# Tuning an antibody Fv against a predicted excinuclease

The starting design is an antibody Fv that sits mainly on a helix and the following loop of its target, a predicted excinuclease from Mycoplasmatota (possibly just one domain). Every structure and outcome here is a model's prediction, not a lab measurement.

Target: MKVFDEDGFLDLRHEMNFSKKDIFKGVYIIWNKTKNLYYVGQSKNVNKRIFRDHFNNNDVKNIIFAKDWWNGDDFYYKTIECETKDELDSLEKELIEKYNSFVSGYNKTGGNV

Starting Fv: VH: QVQLVQSGAEVKKPGSSVKVSCKASGGTFSDSLISWVRQAPGQGLEWMGWIKFINGKTNYAQKFQGRVIITADESSNTAYMELNSLKSEDTAVYYCAKLEVYEAEDQPGLLIAALGIWGQGTMVTVSS VL: DIVLTQTPLSLPVSLGDQASISCRSSQSVDNDFGLSLLHWYLQKPGQSPKLLIYKISNRFSGVPDRFSGSGSGTDFTLKISRVEAEDLGVYFCSQLTNDLRTTFGAGTKLELK

Structure prediction before any mutation:
């Protein structure tokens, strides 16, 4: 059974106990509920990006999250499937603004490269 | 560096409770997890649970669920472990330990958590 | 729940010997289910436990290079190339899970013959 928190976010530590994840292109949001900090990203494979590139079940590869993760903060995530690069870029930028992830979150840019 | 200083030895009767303190010195607990670990005489280490100091979130070992209460007092920079309904088999040294983050030697930038700072231990003797 | 099995439980040595201590986990540290960090602690007589090796092979600050850790999957080994008197005590392996719970092995007492 998936563990939910408000607005359809899934518990990241709980979901690490399940190996099978769908492959799809999209935008994702990582939420540190303890500190109310957000990270927004995009990927051709959002679940690989989250569970292999950022996190790997007790092997947090993204230094931005690692200290908060090991200090026991409550991490959640949400994915949104997209089809085109324009959709990805547009939605990523919109969500960075919505969640204020650049100013008071984990993002270092406003969604542009 | 942070040092953990625990309260002194206690002698308790069966059925009573004990509350052991763990104070950070030379720093603060801040955004840390504090674990409690016990060791009966001549026995191994037994993890009891942790508390996230800043917000009071706890995670208890199943064996102690319902008997252990771990708390934190941010103003005094102190964590507490209370064990209720004491029995003679609860006679042990009780340690607090702070979860620390270290960089891996073989993967630069990889951060790893481990119990790196331990208190001196508190002997609790339960006898009738 | 994870079970750590240490062997031997008692390891008599002469000073200068090589010593080898095994720890076997009931769950692999490199799969999606119950992946965790494997650590080693030393408890000298009358002292608190001290972190010795973290994440299989990383020596803690001040730990001499005669200590080495290795292993993968479910099988892990701590080696001491030349035992010194200060190395005597009880060695514990430990596993830290993705929800930051800890399990200890029963311990291996390194003692003089």

Binder residues carry H: or L: for heavy or light chain, and target residues have no prefix. Numbering is sequential along each chain.

H:Val101, H:Ala113, L:Leu37 and L:Leu100 gather around Trp70. H:Asp31, H:Lys52 and H:Lys57 form salt bridges with Lys35, Asp73 and Asp74, respectively, while L:Asn98 hydrogen-bonds to Arg13. Each candidate is built on, and compared with, the best design so far, which I call the template.

## Around Trp70 and Asn71

The H:Asn55→Leu + L:Leu37→Met candidate is a drop, predicted to bind worse. H:Leu55 rests against Lys33, where the asparagine only grazed Thr34, and L:Met37 keeps the Trp70 contact. Nearby, H:Lys52 trades its hydrogen bond to the Asn71 backbone for one to Gly72. These shifts don't single out a cause.

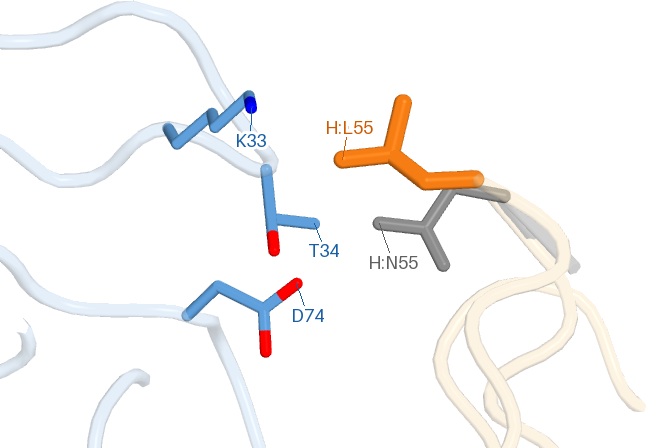
H:Asn55→Leu near Lys33, Thr34 and Asp74, with the old binder overlaid on the new pose (old side chain gray, new orange, target blue). Here and below, any dashes link polar atoms that lie close in one sampled model; only those that persist from model to model count as bonds in the text.

H:Leu33→Ile + H:Leu110→Asn performs better than the template in the model. H:Ile33 keeps the contact with Asn71 but lets go of Gly72. H:Asn110 settles against Asn57, whereas the leucine hardly reached Asp59 and Val60. A polar side chain plausibly suits that polar loop, though either replacement could be responsible. Both go into the template.

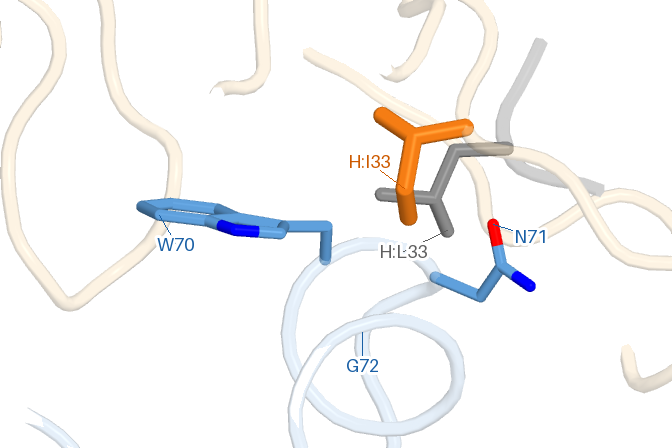
H:Leu33→Ile beside Trp70, Asn71 and Gly72.

If H:Ile33→Val + L:Leu35→Gln is tested, it should come out behind the template. The shorter valine only brushes Asn71. L:Leu35 was lying against Phe55, Asn56, Trp69 and Trp70, and glutamine keeps just Asn56, hydrogen-bonding to its backbone. That bond is probably poor compensation for uncovering aromatic surface.

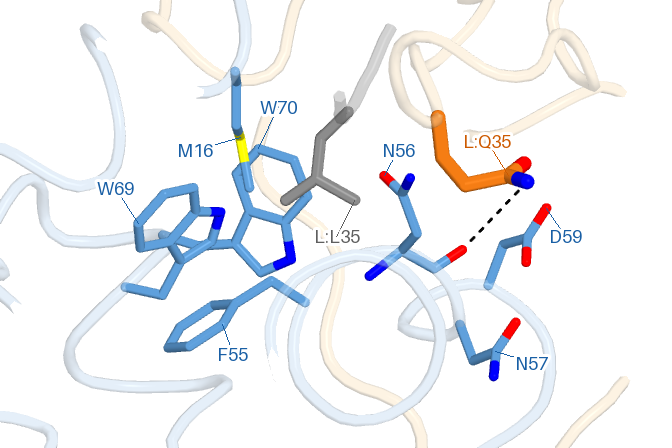
L:Leu35→Gln among Phe55, Asn56, Trp69 and Trp70.

Introducing L:Phe33→Leu + L:Leu37→Arg leaves predicted affinity about unchanged. L:33 moves from Ser19 and Phe51 to Met16. L:Arg37 still lies against Trp70, as its long aliphatic stem allows. With contacts largely exchanged for others, the template stays.

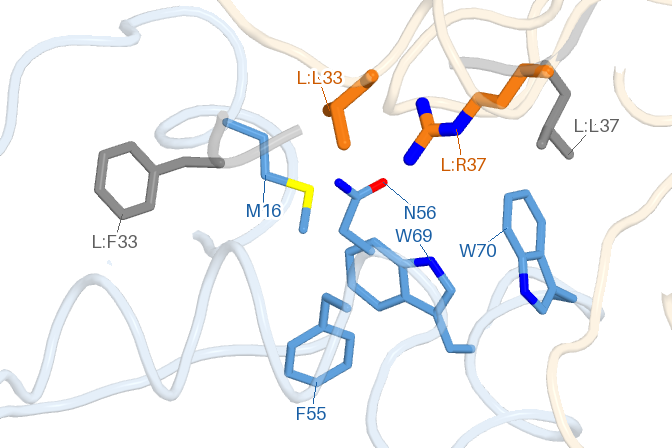
L:Phe33→Leu + L:Leu37→Arg near Met16, Phe55 and Trp70, with the old binder overlaid on the new pose.

The H:Ile112→Thr + L:Leu100→Asn candidate is one to discard, with weaker predicted binding. H:112 only skims Trp70 either way, but L:100 goes from packing on the ring to hardly reaching it. H:Leu111 also loses its backbone hydrogen bond to Trp70. I suspect the polar amide is a poor partner for the indole.

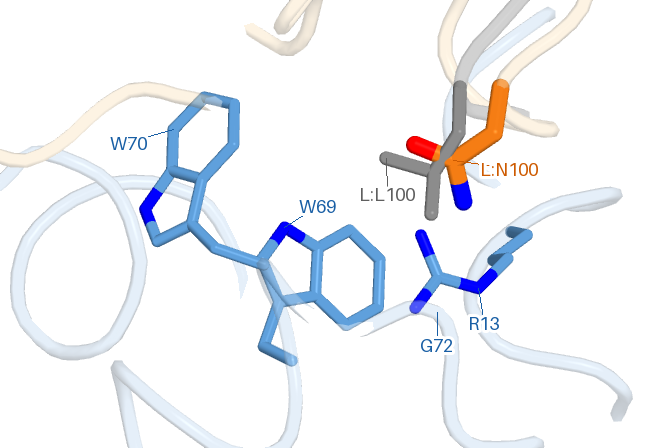
L:Leu100→Asn near Arg13, Trp69, Trp70 and Gly72.

## The light chain near Arg13, Met16 and Phe55

In the prediction, L:Gly34→Pro + L:Asn98→His does better than the template. Proline lays its ring against Met16 and Phe55, where glycine offered almost nothing, and may also stiffen the loop. Histidine retains the asparagine's hydrogen bonds to Arg13 and its Met16 contact, adding packing on Arg13 and a hydrogen bond to Asn17. Either could explain the gain, and both carry forward.

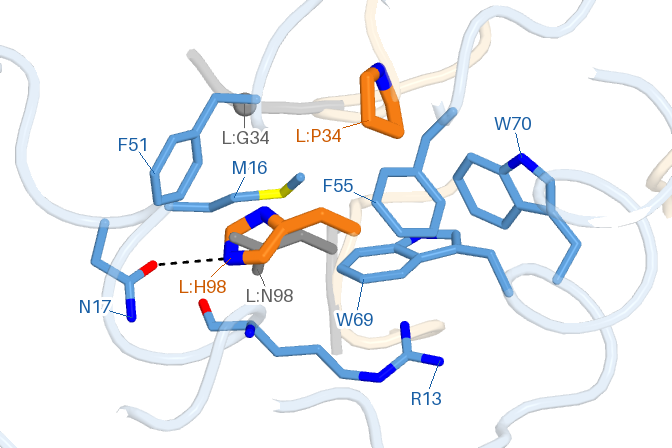
L:Gly34→Pro + L:Asn98→His with Arg13, Met16, Asn17 and Phe55.

L:Phe33→His + L:Leu100→Val should finish ahead of the template. L:33 is now peripheral with either ring, and valine preserves the nonpolar contact with Trp70. The new interactions are elsewhere: H:Gly109 makes a backbone hydrogen bond with Val60, H:Lys57 bonds to the Gly72 backbone, and L:Leu37 reaches Asn57. The benefit may therefore be indirect, and the pair joins the template.

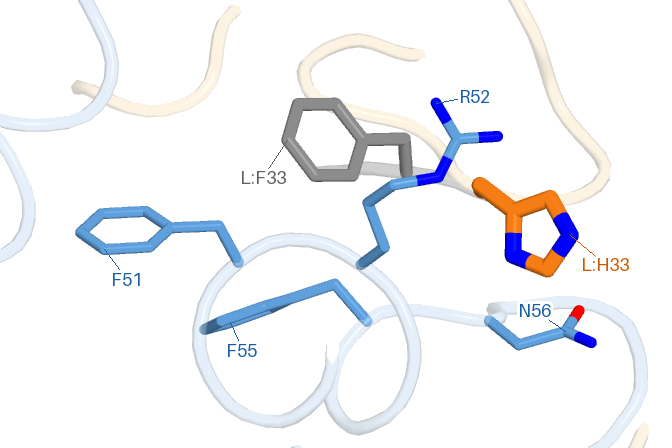
L:Phe33→His near Phe51, Arg52, Phe55 and Asn56.

## The heavy-chain loops and CDR-L3

Introducing H:Ser32→Arg + H:Gly109→Asn lowers predicted affinity. Like the serine, the arginine scarcely meets Asn71. H:Gly109 was pairing its backbone with those of Asp59 and Val60, while asparagine leans on Asn58 and Ile63 instead. H:Leu111 also loses its backbone bond to Asn57. A side chain at H:109 may prevent such close pairing.

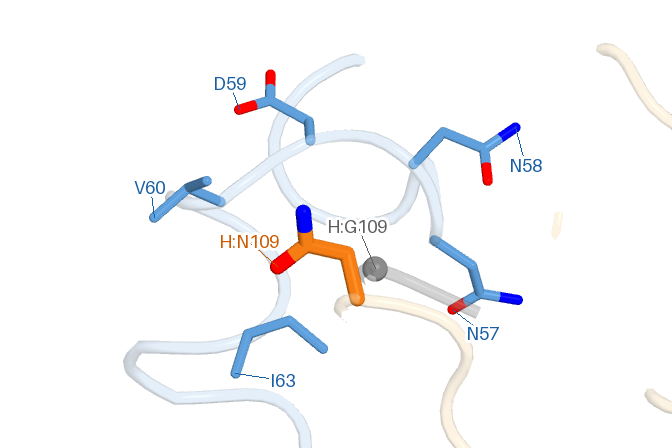
H:Gly109→Asn beside Asn58, Asp59, Val60 and Ile63.

The H:Asp31→Met + L:Leu96→Tyr candidate is a drop, predicted to bind far worse. The model finds no pose it trusts, so I can only reason from the template. Methionine cannot make the salt bridge to Lys35, and tyrosine may be too bulky where L:Leu96 meets Trp70.

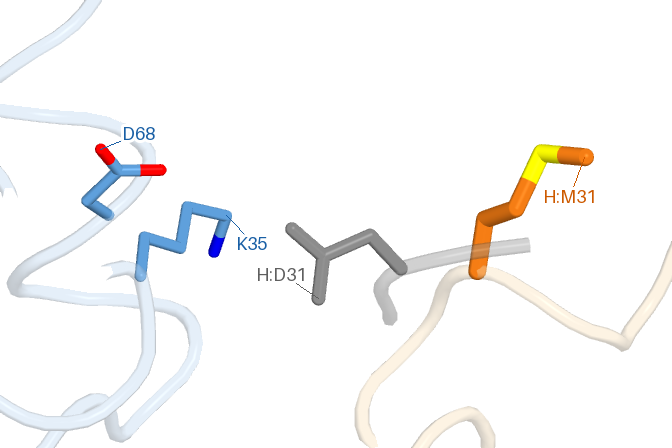
H:Asp31→Met near Lys35 and Asp68, with the candidate overlaid on the template's pose.

Against the target, L:Leu96→Glu + L:Asp99→Trp fares worse than the template in the model. Tryptophan reaches Arg13 and His14, improving on the aspartate's faint contact with Arg13. However, glutamate nearly loses Trp70, and H:Leu111 stops packing there too. Swapping a hydrophobic neighbor of that ring for a carboxylate likely costs more than the added contact returns.

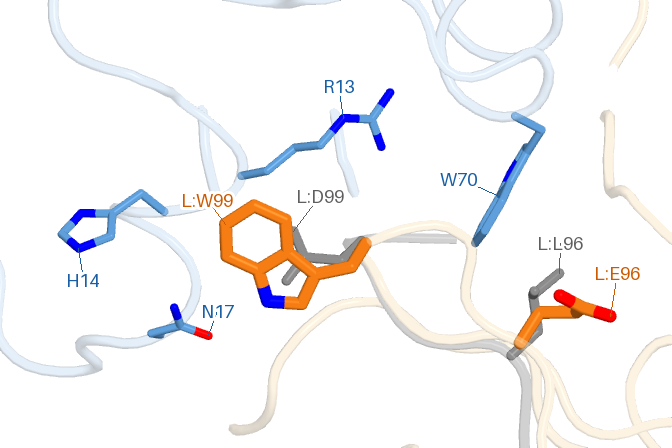
L:Leu96→Glu + L:Asp99→Trp with Arg13, His14, Asn17 and Trp70.

H:Ser32→Arg + L:Asp99→Glu is expected to trail the template. The longer glutamate gains a hydrogen bond to Asn17, but the arginine sits near the similarly charged Lys67. H:Val101 leaves Trp70, and H:Asp31 loses its backbone bond to Asn71, as it did in the earlier H:Arg32 candidate. That makes the arginine the likelier problem.

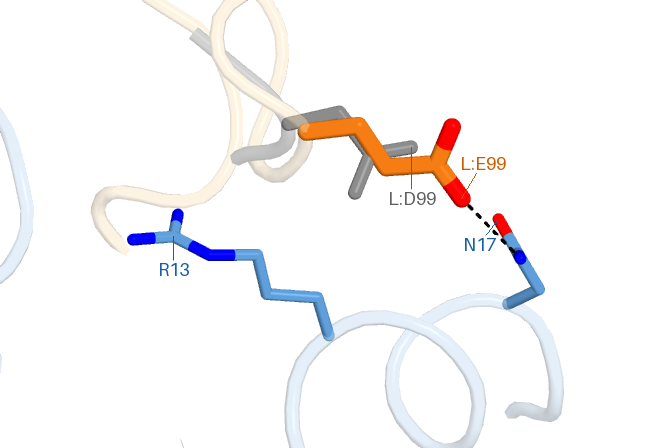
L:Asp99→Glu beside Arg13 and Asn17.

Introducing H:Asp31→Glu + L:Asp99→Glu keeps predicted affinity roughly level, so the template stands. H:Glu31 holds the Lys35 salt bridge and sits farther from Asp73, but gives up the backbone bond to Asn71. L:Glu99 again reaches Asn17. Its presence in a neutral candidate adds to the suspicion about H:Arg32.

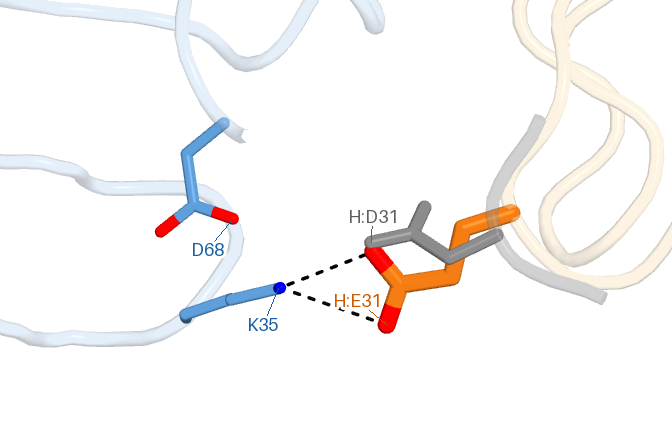
H:Asp31→Glu with Lys35 and Asp68.

## From the Asn57 loop across to Asp74

The H:Asn110→Gly + L:His33→Tyr candidate is predicted to bind worse and is set aside. Both original residues touch the target only lightly, and neither replacement keeps a steady contact. More telling, the backbone bonds from H:Gly109 and H:Leu111 to Asp59, Val60 and Asn57 disappear. A second consecutive glycine may leave CDR-H3 too flexible.

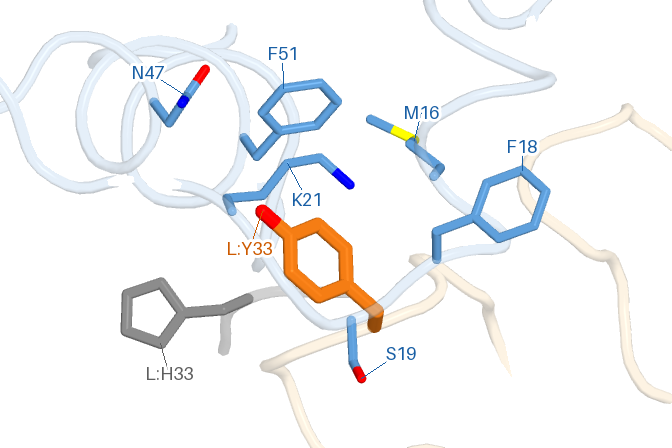
L:His33→Tyr near Met16, Phe18, Ser19 and Phe51, with the old binder overlaid on the new pose.

H:Lys57→Glu + H:Ala113→His performs far worse than the template in the model, which yields no reliable pose. Judging from the template, glutamate would turn the Asp74 salt bridge into a repulsion and forfeit the bond to Gly72. Histidine could also crowd Trp70, where alanine fits. Their effects can't be separated.

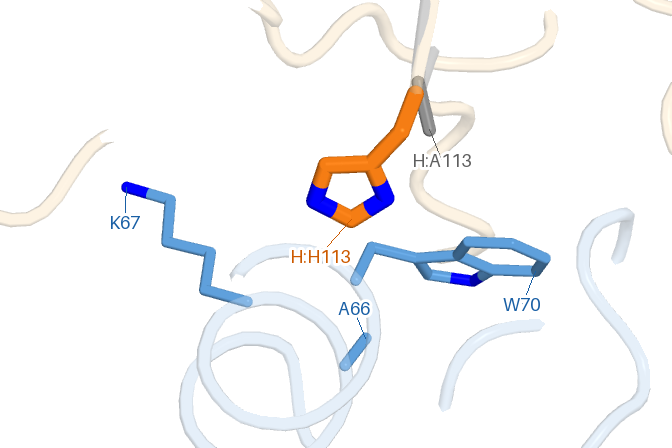
H:Ala113→His near Ala66, Lys67 and Trp70, with the candidate overlaid on the template's pose.

If H:Tyr102→Trp + L:Leu37→Ile is tested, it should fall behind the template. Tryptophan loses the tyrosine's slight contact with Ile63 and Lys67, while isoleucine keeps Trp70 but loses Asn57. The pose shifts and H:Gly109 no longer bonds to Asp59 and Val60, which may account for the decline.

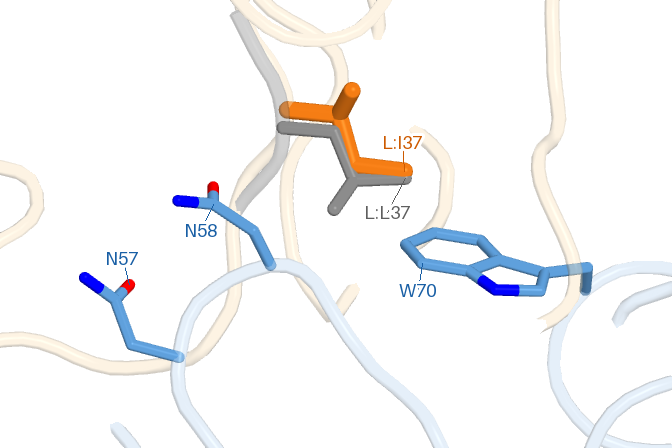
L:Leu37→Ile with Asn57, Asn58 and Trp70.

Introducing H:Trp50→Leu + H:Gly109→Trp sharply lowers predicted affinity. H:50 loses its marginal contact with Gly72. H:Trp109 rests on Val60, but the glycine's backbone bonds are gone, the binder shifts, and H:Asp31 loses its bond to Asn71. As with asparagine, side-chain contact here seems a poor substitute for backbone pairing.

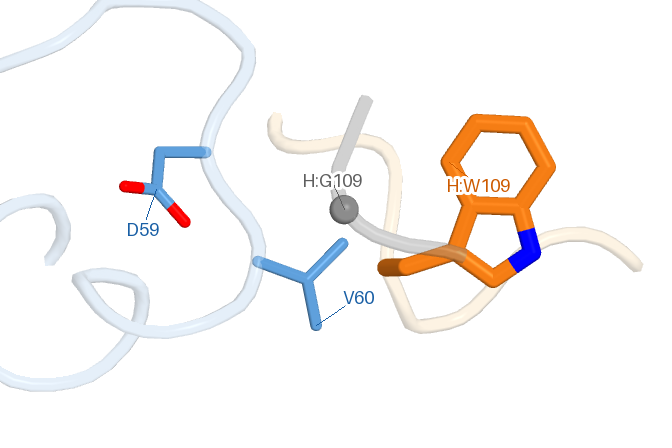
H:Gly109→Trp beside Asp59 and Val60.

The H:Ile33→Thr + H:Lys52→Ile candidate is out, with much weaker predicted binding. Threonine replaces packing on Asn71 with hydrogen bonds, and H:Ile52 lies against Asn71 and Gly72. But the lysine's salt bridge to Asp73 and its bond to the Asn71 backbone vanish, and H:Val101 leaves Trp70. The lost charge pair is a plausible cause, though it isn't tested alone.

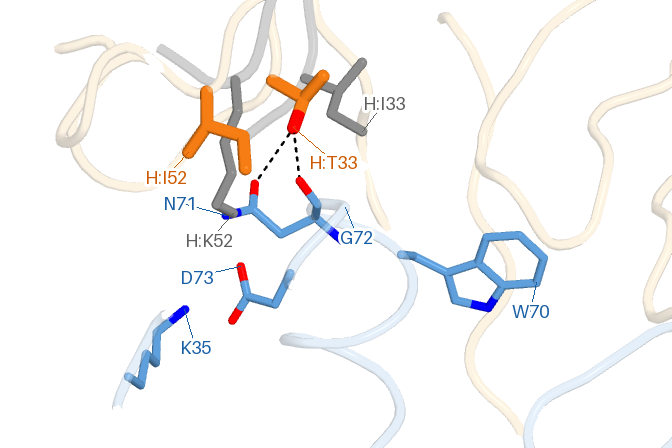
H:Ile33→Thr + H:Lys52→Ile with Lys35, Asn71, Gly72 and Asp73.

## The complete interface

The best design carries H:Leu33→Ile + H:Leu110→Asn + L:Phe33→His + L:Gly34→Pro + L:Asn98→His + L:Leu100→Val. It is predicted to bind far better than the start, with a confidently modelled interface.

Final Fv: VH: QVQLVQSGAEVKKPGSSVKVSCKASGGTFSDSIISWVRQAPGQGLEWMGWIKFINGKTNYAQKFQGRVIITADESSNTAYMELNSLKSEDTAVYYCAKLEVYEAEDQPGNLIAALGIWGQGTMVTVSS VL: DIVLTQTPLSLPVSLGDQASISCRSSQSVDNDHPLSLLHWYLQKPGQSPKLLIYKISNRFSGVPDRFSGSGSGTDFTLKISRVEAEDLGVYFCSQLTHDVRTTFGAGTKLELK

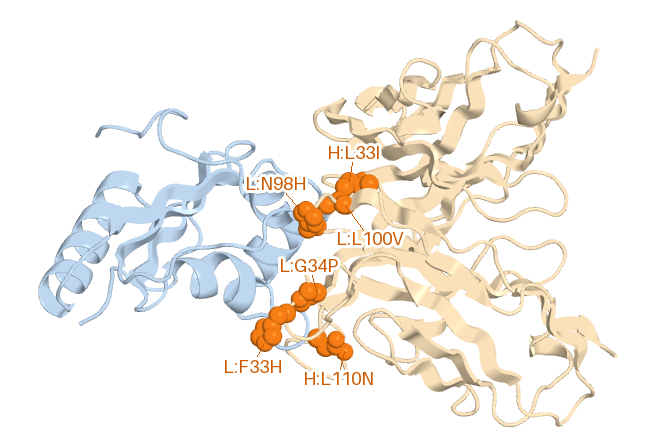
The final complex, with the target pale blue, the binder pale orange and the side chains changed from the start as orange spheres.

Since replacements come in pairs, preferences at single positions are inferences. Above all, the predictions favor a snug nonpolar pocket for Trp70, built from H:Val101, H:Leu111, H:Ala113, L:Leu37, L:Leu96 and L:Val100. Candidates with polar residues at L:96 or L:100, or rings at L:96 or H:113, fare worse, although one with arginine at L:37 holds level.

They also favor matched charges, with an acid at H:31 for Lys35 and lysines at H:52 and H:57 for Asp73 and Asp74. Glycine at H:109, followed by asparagine, appears to suit backbone pairing with the Asn57–Val60 loop. Isoleucine at H:33 covers Asn71, proline at L:34 and leucine at L:35 supply nonpolar surface near Met16, and histidine at L:98 engages Arg13 and Asn17.

On these predictions, avoid arginine at H:32, a side chain at H:109, and any new contact that comes at the expense of Trp70 packing, the heavy-chain salt bridges or the CDR-H3 backbone bonds.